Substitutions in a minibinder against a Bacteroides protein

The target is the pyridoxamine 5'-phosphate oxidase-like domain-containing protein from Bacteroides reticulotermitis.

Target sequence: MDSKKIFEKVMKESTQIALASLSTSDEVMKPNVRLMCFYYDFTTKKIYFCTFQNSPKMAEFEKNERVAFTTCPIEEHLAVRVEDAIIQRSSKSAMEVLEEISKKISMFDDIKSGDISNIIPYEISFDKIHLHAEHNYVVDLENS

Starting minibinder: SPMEKLIAELREEIKEFKPEFLDHDFDEEQVESQVSAVAKSAAKLDTPEKQRRRARFGAYFIALMN

A model of the two together, with the target as the first chain:
């Protein structure tokens, strides 16, 4: 299976990323990391997720757009790692993002059925990924 | 009511997944509709054990979004 097909399998099947960001408080910069439920759009080549408004992670993203992440592994070992990515508020609607996530995580059927007016969608863009598989690959999505 | 008990359990489970909420106000109003939706879904399950398991799973995902 070529690296592009493995990448696509991981992004389709994995349900969560460990998303790293920079937290800045009182002149102290610290790394922070948390799991986020996500989906990947093969047309836009971005990751999407949602958060409730006024969450502390939103302040982190607004202060420093540079993030990094790894997908949680599938089949025990297959994962995508991105060392340099840009996060911003998404132009997609919250419902659009929640609907795509619900295709992978059925609990999001319940979540999207409530009031979503305070749910904010985010997107993550990146050009280069490290694919962990039987071999380690570096894939440049801009030229693939 | 049984629904109100399940909602209360959901709120406590969210705080368990996000311990920082125990030291600061957790805005329960912000997630109330999602908590209610999960509680309704869980209440349809046929045993209290299944209901609590669904509620805990829902609390986990709601906490991740905070």
């Amino acid at each position: 299976m070529d690296s592009k097909k493995i990448f696509e399998k991981v992004m389709k099947e994995s349900t969560q990323i460990a998303l790293a960001s920079l937290s800045t408080s009182d002149e102290v910069m610290k790394p922070n990391v948390r799991l986020m439920c996500f989906y990947y759009d093969f047309t836009t080549k971005k990751i999407y997720f949602c958060t409730f408004q006024n969450s502390p992670k939103m302040a982190e993203f607004e202060k420093n757009e540079r993030v990094a992440f790894t997908t949680c592994p599938i089949e025990e070992h297959l994962a995508v790692r991105v060392e340099d990515a840009i996060i911003q508020r998404s132009s997609k609607s919250a419902m659009e993002v929640l609907e795509e996530i619900s295709k992978k995580i059925s609990m999001f059927d319940d979540i999207k059925s409530g009031d979503i007016s305070n749910i904010i969608p985010y997107e993550i863009s990146f050009d280069k990924i490290h694919l962990h598989a039987e071999h380690n690959y570096v894939v440049d999505l801009e030229n693939s | 009511s049984p629904m109100e008990k399940l909602i209360a359990e959901l709120r406590e489970e969210i705080k368990e997944f996000k311990p920082e909420f125990l030291d600061h106000d957790f805005d329960e109003e912000q997630v109330e509709s999602q908590v209610s939706a999960v509680a309704k879904s869980a209440a349809k399950l046929d045993t209290p054990e299944k209901q609590r398991r669904r509620a805990r799973f829902g609390a986990y995902f709601i906490a991740l979004m905070n």

Nothing here was measured; every structure and every effect on binding is a computed prediction.

The first candidate is V38A+R54F. The binder's Val38 and Arg54 both rest against target Met107, and Arg54 forms a salt bridge with target Asp110. The prediction for V38A+R54F: a far worse binder. No reliable bound arrangement emerges, so contacts cannot explain the result, though a smaller side chain beside Met107 and a lost partner for Asp110 are plausible causes. The starting sequence remains the working design.

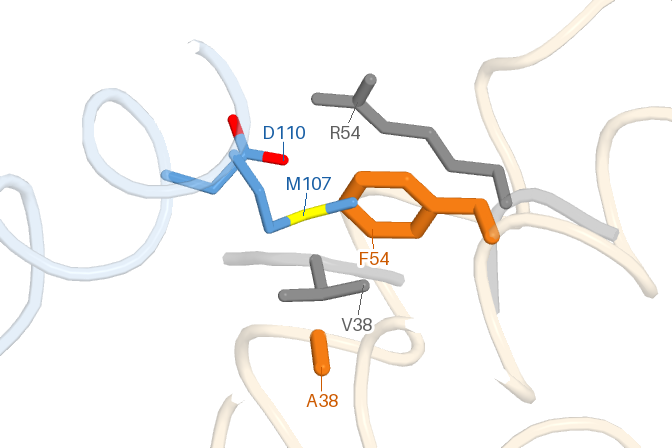
V38A+R54F laid onto the earlier design's pose, with old side chains in gray, new ones in orange, and target Met107 and Asp110 in blue. In every panel, a dashed line is a polar contact in that particular model; the description keeps to bonds found in a majority of the models.

R54Y+F57E replaces the same arginine along with binder Phe57, which only grazes target Met107. This pair is flagged as probably tighter than the working design in the prediction, and is carried forward. Tyr54 stays against Met107 and hydrogen-bonds to target Asp110, Glu57 settles onto Met107, and the backbone of binder Asn66 gains a hydrogen bond to target Ser55. Tyrosine may suit this spot because it offers a ring to the methionine and, unlike phenylalanine, a hydroxyl to the aspartate, although Glu57 could share the credit.

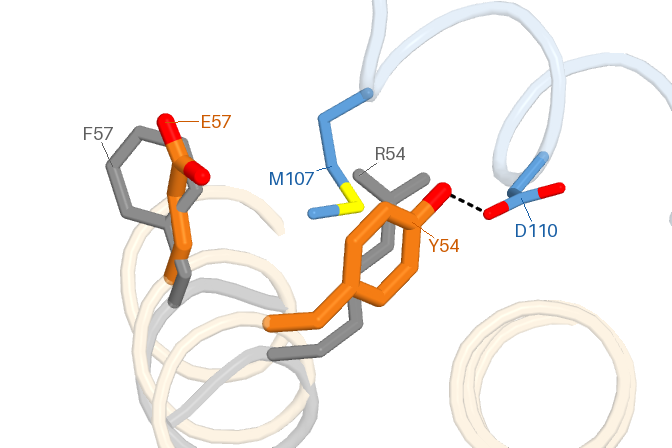
R54Y+F57E beside target Met107 and Asp110.

Next comes F61Y+N66A. Binder Phe61 lies among target Cys37, Ile105, Met107 and Phe108, while the binder's terminal Asn66 touches target Phe52 and bonds through its backbone to Ser55 and Lys57. When F61Y+N66A is applied, binding is predicted to strengthen, and both substitutions are kept. Tyr61 has the same hydrophobic neighbors. Ala66 leaves Phe52 but retains the backbone bonds, and binder Met65 adds its own to Lys57. The asparagine side chain thus seems dispensable, though either substitution could supply the gain.

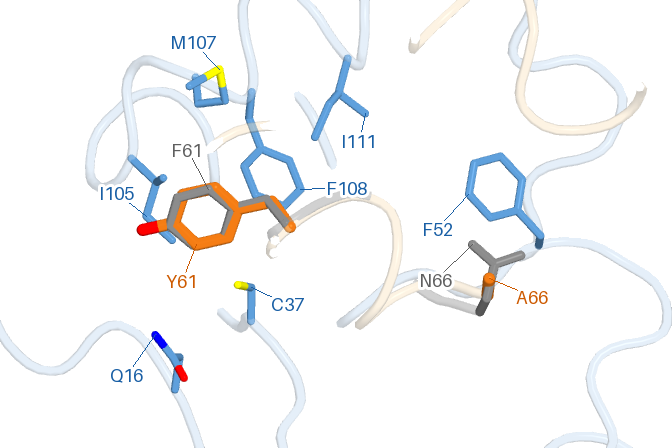
F61Y+N66A with target Cys37, Phe52, Ile105, Met107 and Phe108.

S41K+Y54R replaces two binder residues that hydrogen-bond to target Asp110, with Tyr54 also touching target Met107. The computed result: a worse binder, so the working design stands. Both new side chains form salt bridges with Asp110, yet binder Ala37 loses contact with that residue and binder Met65 with target Ile111. Pairing charges looks attractive, but these long side chains may disturb the close fit around them.

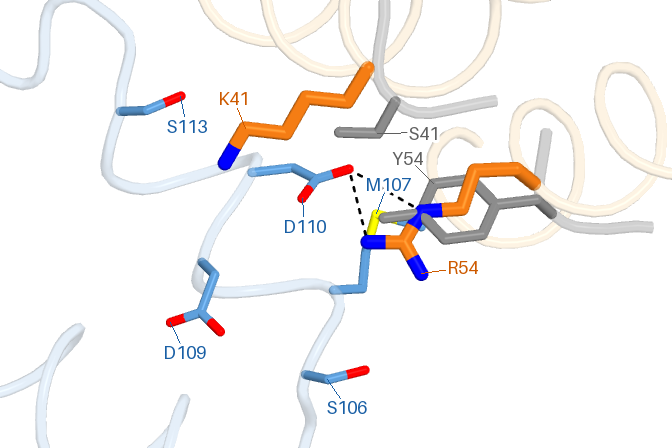
S41K+Y54R near target Met107, Asp109 and Asp110.

In Q34W+A66S, the outgoing binder Gln34 leans on target Phe52 and Ile111 and hydrogen-bonds to the backbones of Ile111 and Asp115; binder Ala66 makes backbone bonds to target Ser55 and Lys57. The prediction flags this candidate as probably far looser than the working design. Trp34 reaches target Ile119 but loses the bond to Ile111, and Ser66 touches Phe52 but loses Ser55. Binder Gln30 also gives up its hydrogen bonds, and binder Ile62 its contact with Ile111. The bulky indole may be displacing its neighbors.

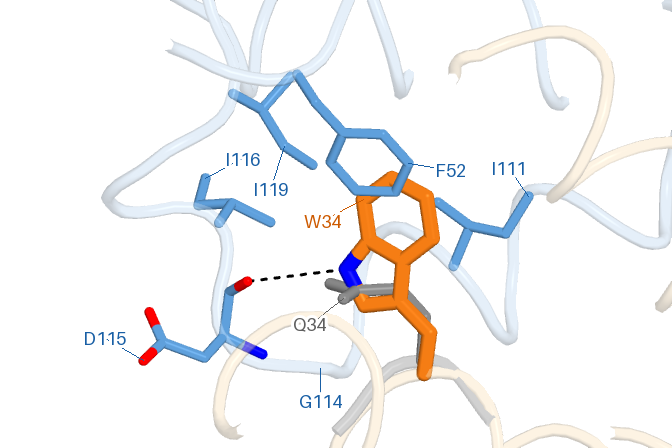
Q34W among target Phe52, Ile111, Asp115 and Ile119.

G58Y+Y60K alters the binder's fourth helix, where Gly58 just brushes target Met107 and Tyr60 both touches and hydrogen-bonds to target Gln16. With these substitutions, binding is expected to weaken sharply. The binder cannot be placed with confidence, so any reason is a guess: there may be no room for a ring at position 58, or lysine may replace Tyr60 poorly.

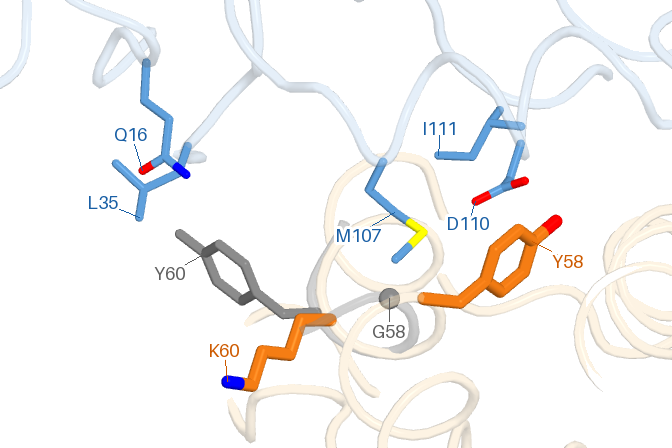
G58Y+Y60K with target Gln16, Leu35 and Met107.

Q34N+L64Y+M65R shortens binder Gln34, with its bonds to the target backbone, and replaces binder Leu64, which touches target Leu35. It also changes binder Met65, nestled among target Cys50, Phe52, Phe108, Ile111 and Ile119. The modelled outcome: a much worse binder, with no dependable complex to inspect. Burying arginine's charge in that hydrophobic pocket is a likely penalty, but the three effects cannot be separated.

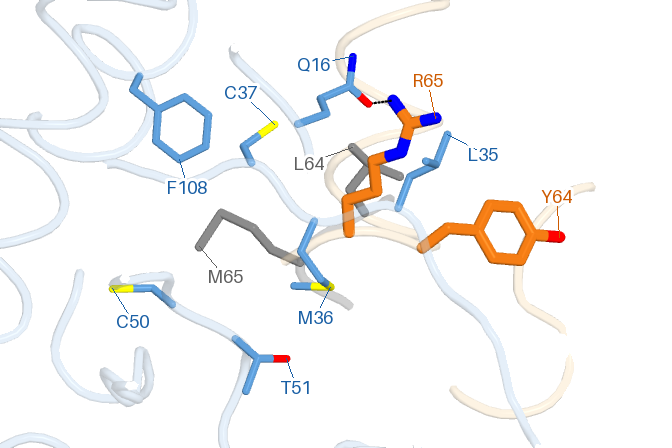
L64Y+M65R near target Leu35, Cys50, Thr51 and Phe108.

D23R+V38W changes binder Asp23, which has no lasting target contact, and binder Val38, which sits against target Met107. It is flagged in the prediction as probably much looser than the working design. No trustworthy pose results. Both candidates that resize Val38 fare badly, which suggests a snug fit there, although each carries another substitution.

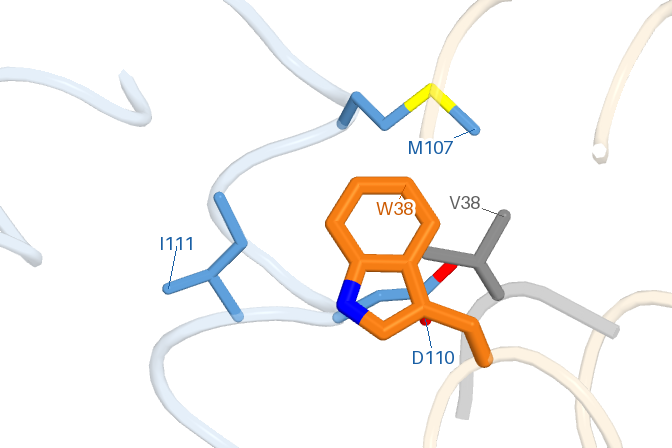
V38W beside target Met107, Asp110 and Ile111.

Q34Y+S41W puts aromatic rings on the binder's third helix, where Gln34 bonds to the backbones of target Ile111 and Asp115, and Ser41 to target Asp110. When it is applied, predicted binding should weaken greatly. The complex is too uncertain to read contacts from, but large rings may crowd a face where smaller polar groups approach the target closely.

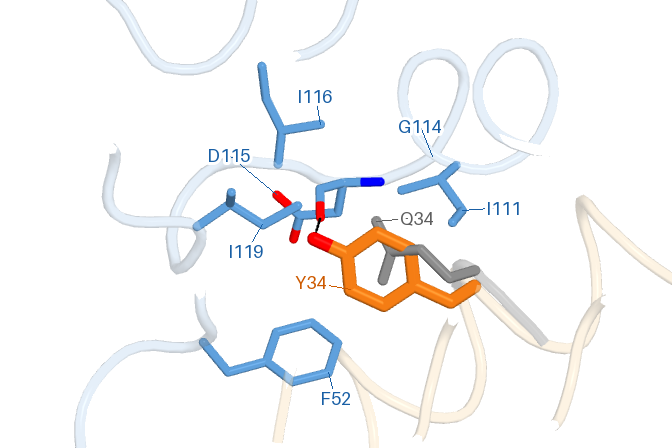
Q34Y with target Phe52, Ile111 and Asp115.

F21I+M65L replaces binder Phe21, which makes no regular contact, and binder Met65, in the pocket by target Phe52 and Phe108. The prediction: essentially no change in binding, and neither substitution is adopted. Ile21 also stays clear of the target. Leu65 keeps most of the pocket contacts and the backbone bonds to target Thr51 and Phe52, losing those with Ile119 and Lys57. The pocket apparently accepts another hydrophobic side chain of similar size.

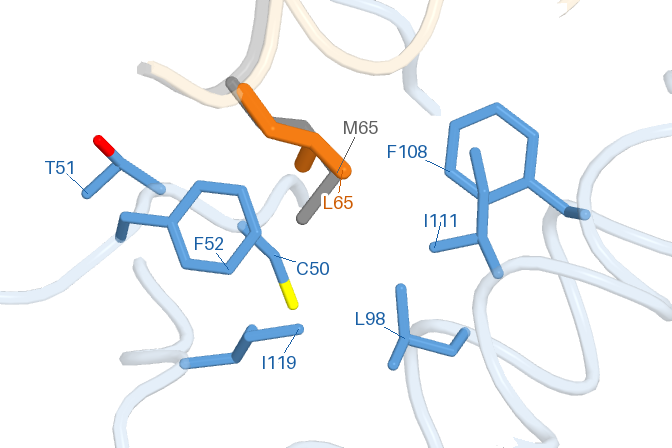
M65L among target Cys50, Phe52, Phe108, Ile111 and Ile119.

Q34R+E57P exchanges binder Gln34, against target Phe52 and Ile111, and binder Glu57, against target Met107. The computation flags it as probably far looser than the working design. Arg34 keeps the glutamine's contacts and adds a bond to the backbone of target Ser113, while Pro57 scarcely reaches Met107. Binder Asp27 gains a bond to target Asn118, but binder Gln30 trades its bonds to target Gln53 and Asn118 for one to Asp115. Proline lacks the backbone hydrogen that a helix needs, so it may distort the fourth helix; the longer arginine may also shift the third.

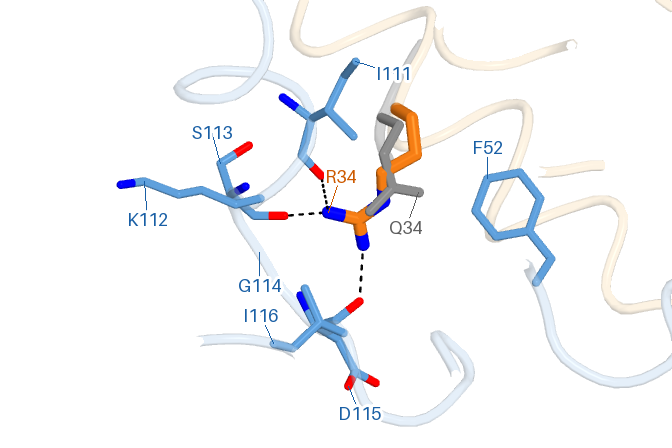
Q34R near target Phe52, Ile111, Ser113 and Asp115.

D23L+Q30R involves the binder's noncontacting Asp23 and its Gln30, which touches target Phe52 and Asn118, bonds to the backbone of target Gln53, and bonds through its own backbone to Asn118. Once these substitutions are made, binding is predicted to weaken. Leu23 finds no partner, and Arg30 retains only the packing against Asn118. Losing the glutamine's hydrogen bonds and its contact with Phe52 is the likeliest explanation.

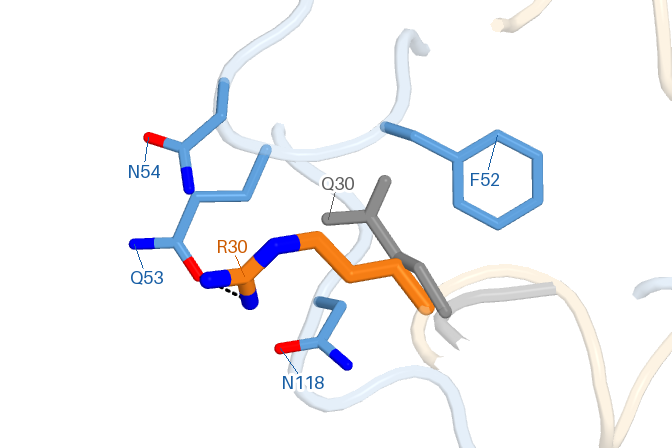
Q30R with target Phe52, Gln53, Asn54 and Asn118.

In F21L+F26Y+S41T, binder Phe21 and Phe26 have no consistent target contact, while binder Ser41 hydrogen-bonds to target Asp110. The modelled verdict: a better binder, which becomes the working design. Thr41 keeps the hydrogen bond and now also presses against Asp110, plausibly through its added methyl group. Leu21 and Tyr26 remain off the interface, but they might help through the binder's fold, so threonine cannot take sole credit.

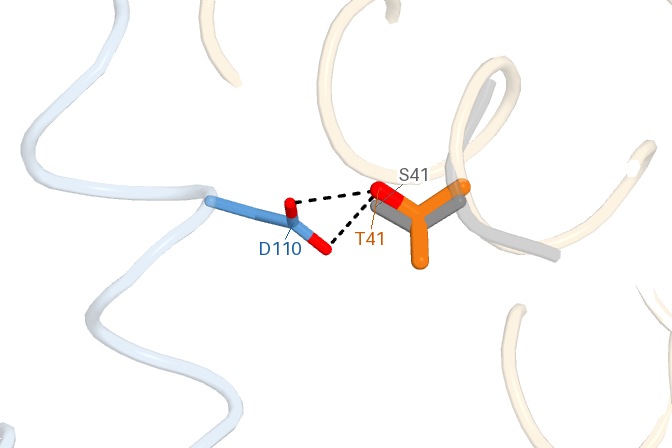
S41T beside target Asp110.

P2V+L64I changes binder Pro2, outside the interface, and binder Leu64, which rests on target Leu35. Its predicted binding is flagged as probably indistinguishable from that of the working design, which is retained. Val2 makes no steady contact, Ile64 only skims target Leu35, Met36, Cys37 and Lys57, and binder Ile62 loses target Ile111. Close packing at position 64 may not be essential.

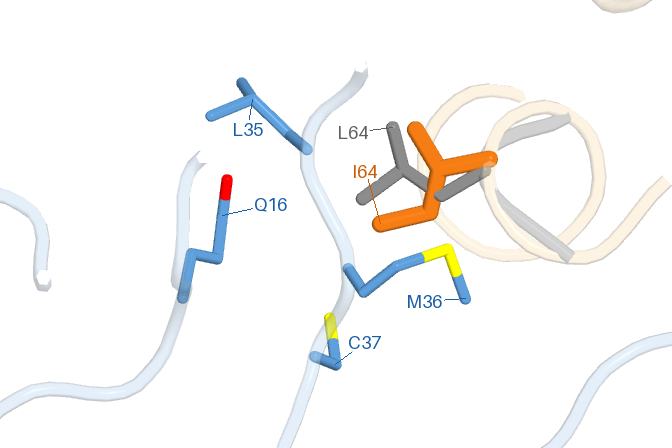
L64I with target Gln16, Leu35, Met36 and Cys37.

H24M+E57L replaces binder His24, a loop residue against target Pro56, and binder Glu57, against target Met107. When the pair is introduced, the hold on the target is expected to weaken. Met24 and Leu57 touch the same partners as before, so the contacts do not explain the decline. Added hydrophobicity beside a nonpolar target residue is no guarantee of a gain.

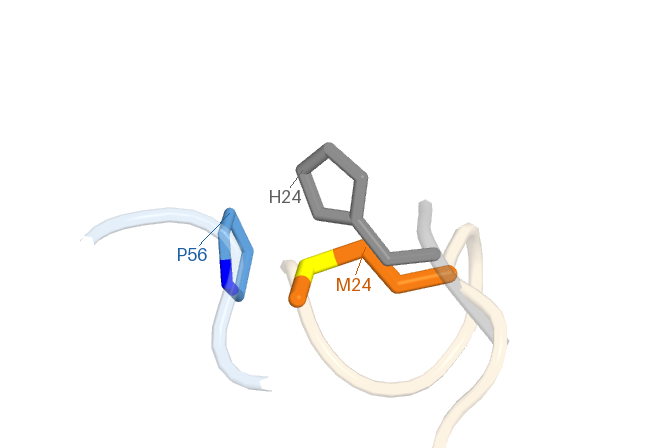
H24M beside target Pro56.

S36E+L64I combines a change at binder Ser36, which has no stable target partner, with the replacement of binder Leu64 next to target Leu35. The computed outcome: no appreciable change in binding, and the working design stays. Glu36 does not engage the target, and Ile64 again brushes its surroundings lightly, suggesting that both positions have some latitude.

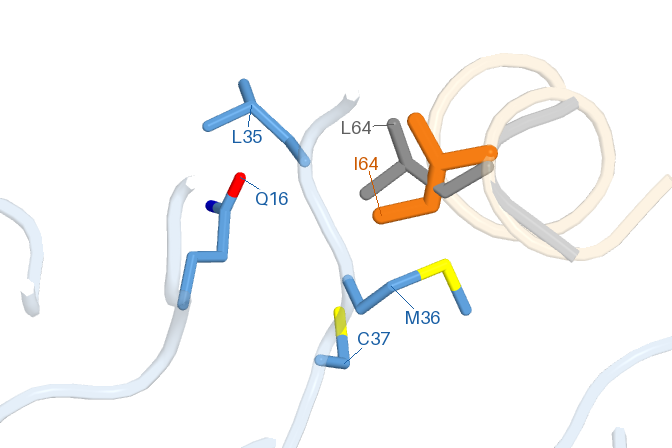
L64I near target Gln16, Leu35, Met36 and Cys37.

E9Y+Q30E+L64I alters three binder residues: the noncontacting Glu9, Gln30 with its bonds to target Gln53 and Asn118, and Leu64 on target Leu35. The prediction flags binding as probably level with the working design, and nothing is carried forward. Tyr9 stays off the target, and Ile64 lies against target Met36. Glu30 keeps the backbone bond to Asn118 and swaps Gln53 for a hydrogen bond and packing with target Asn54. Unlike arginine, glutamate matches glutamine's size, which may let it find a replacement partner.

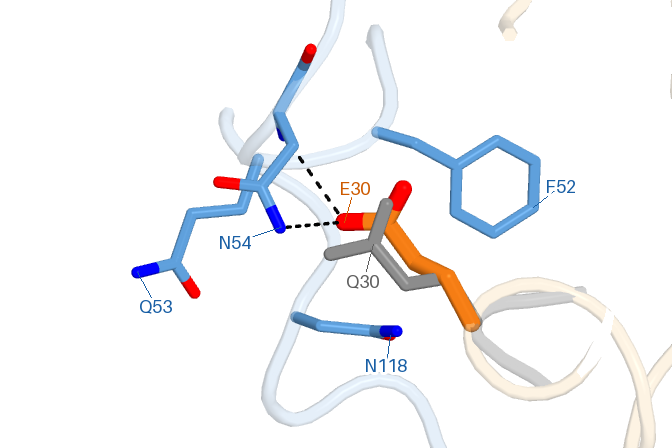
Q30E among target Phe52, Gln53, Asn54 and Asn118.

P19K+L64I changes Pro19, in the binder's second helix and without steady target contact, along with binder Leu64 on target Leu35. With both applied, modelled binding should weaken. Lys19 gains no partner, Ile64 meets target Cys37, and the backbone bonds from binder Met65 to target Lys57 and binder Ala66 to target Ser55 disappear. Because the other L64I candidates are about neutral, suspicion falls on P19K, perhaps acting through the binder's shape.

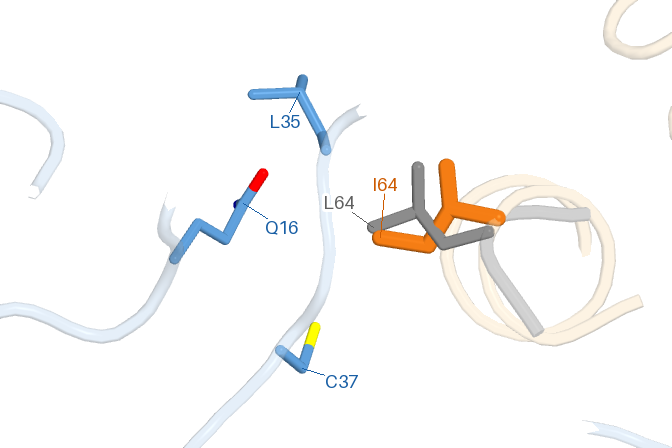
L64I beside target Gln16, Leu35 and Cys37.

T41K+Y61H+L64K replaces binder Thr41 at target Asp110, binder Tyr61 among target Cys37, Ile105, Met107 and Phe108, and binder Leu64 at target Leu35. The prediction: a worse binder. Lys41 forms a salt bridge with Asp110, and Lys64 keeps Leu35 while adding hydrogen bonds to target Gln16 and Lys57. However, His61 no longer reaches Cys37 or Ile105, and binder Tyr60 and Ile62 lose their packing against target Gln16 and Ile111, respectively. The new polar contacts probably fail to repay the lost packing.

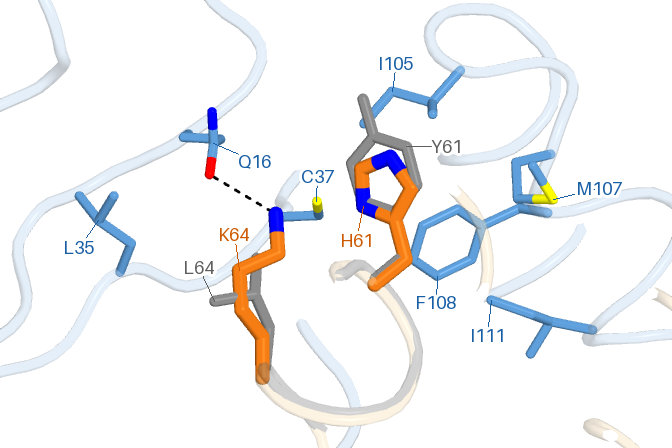
Y61H+L64K with target Gln16, Leu35, Cys37, Ile105, Met107 and Phe108.

The best design overall carries F21L+F26Y+S41T+R54Y+F57E+F61Y+N66A. It is predicted to bind far better than the starting design, and its interface is modelled with confidence.

Final sequence: SPMEKLIAELREEIKEFKPELLDHDYDEEQVESQVSAVAKTAAKLDTPEKQRRYAREGAYYIALMA

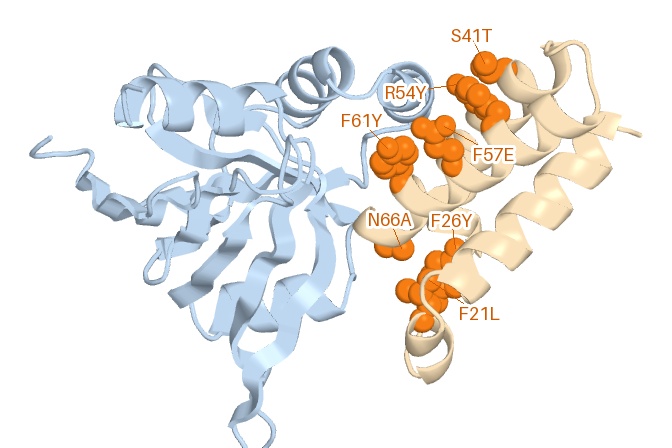
The whole final complex, with the target in pale blue, the binder in pale orange and the side chains that differ from the start as orange spheres.

For this target, the predictions favor a hydrophobic center supplied by the binder's fourth helix. Binder position 65 suits methionine or leucine in the pocket formed by target Cys50, Phe52, Phe108 and Ile111, and position 61 suits a large aromatic ring, tyrosine in the best design, spanning target Cys37, Ile105, Met107 and Phe108. Nearby, the favored binders keep Tyr60 at target Gln16 and Val38 at target Met107, and tolerate leucine or isoleucine at position 64. Alanine suffices at position 66, where the backbone does the bonding.

Around that center, the predictions favor well-fitted, mostly neutral hydrogen-bonding groups: binder Thr41 and Tyr54 for target Asp110, binder Gln34 for the backbones of target Ile111 and Asp115, and glutamine or glutamate at binder position 30. Glutamate is the preferred residue among those tried at binder position 57. The predictions disfavor binders with lysine or arginine facing Asp110, extra bulk at 30, 34, 38 or 58, smaller residues at 34, 38 or 61, a charge at 65, or proline within the fourth helix. Since every candidate combines substitutions, each of these preferences is an inference from changes made together.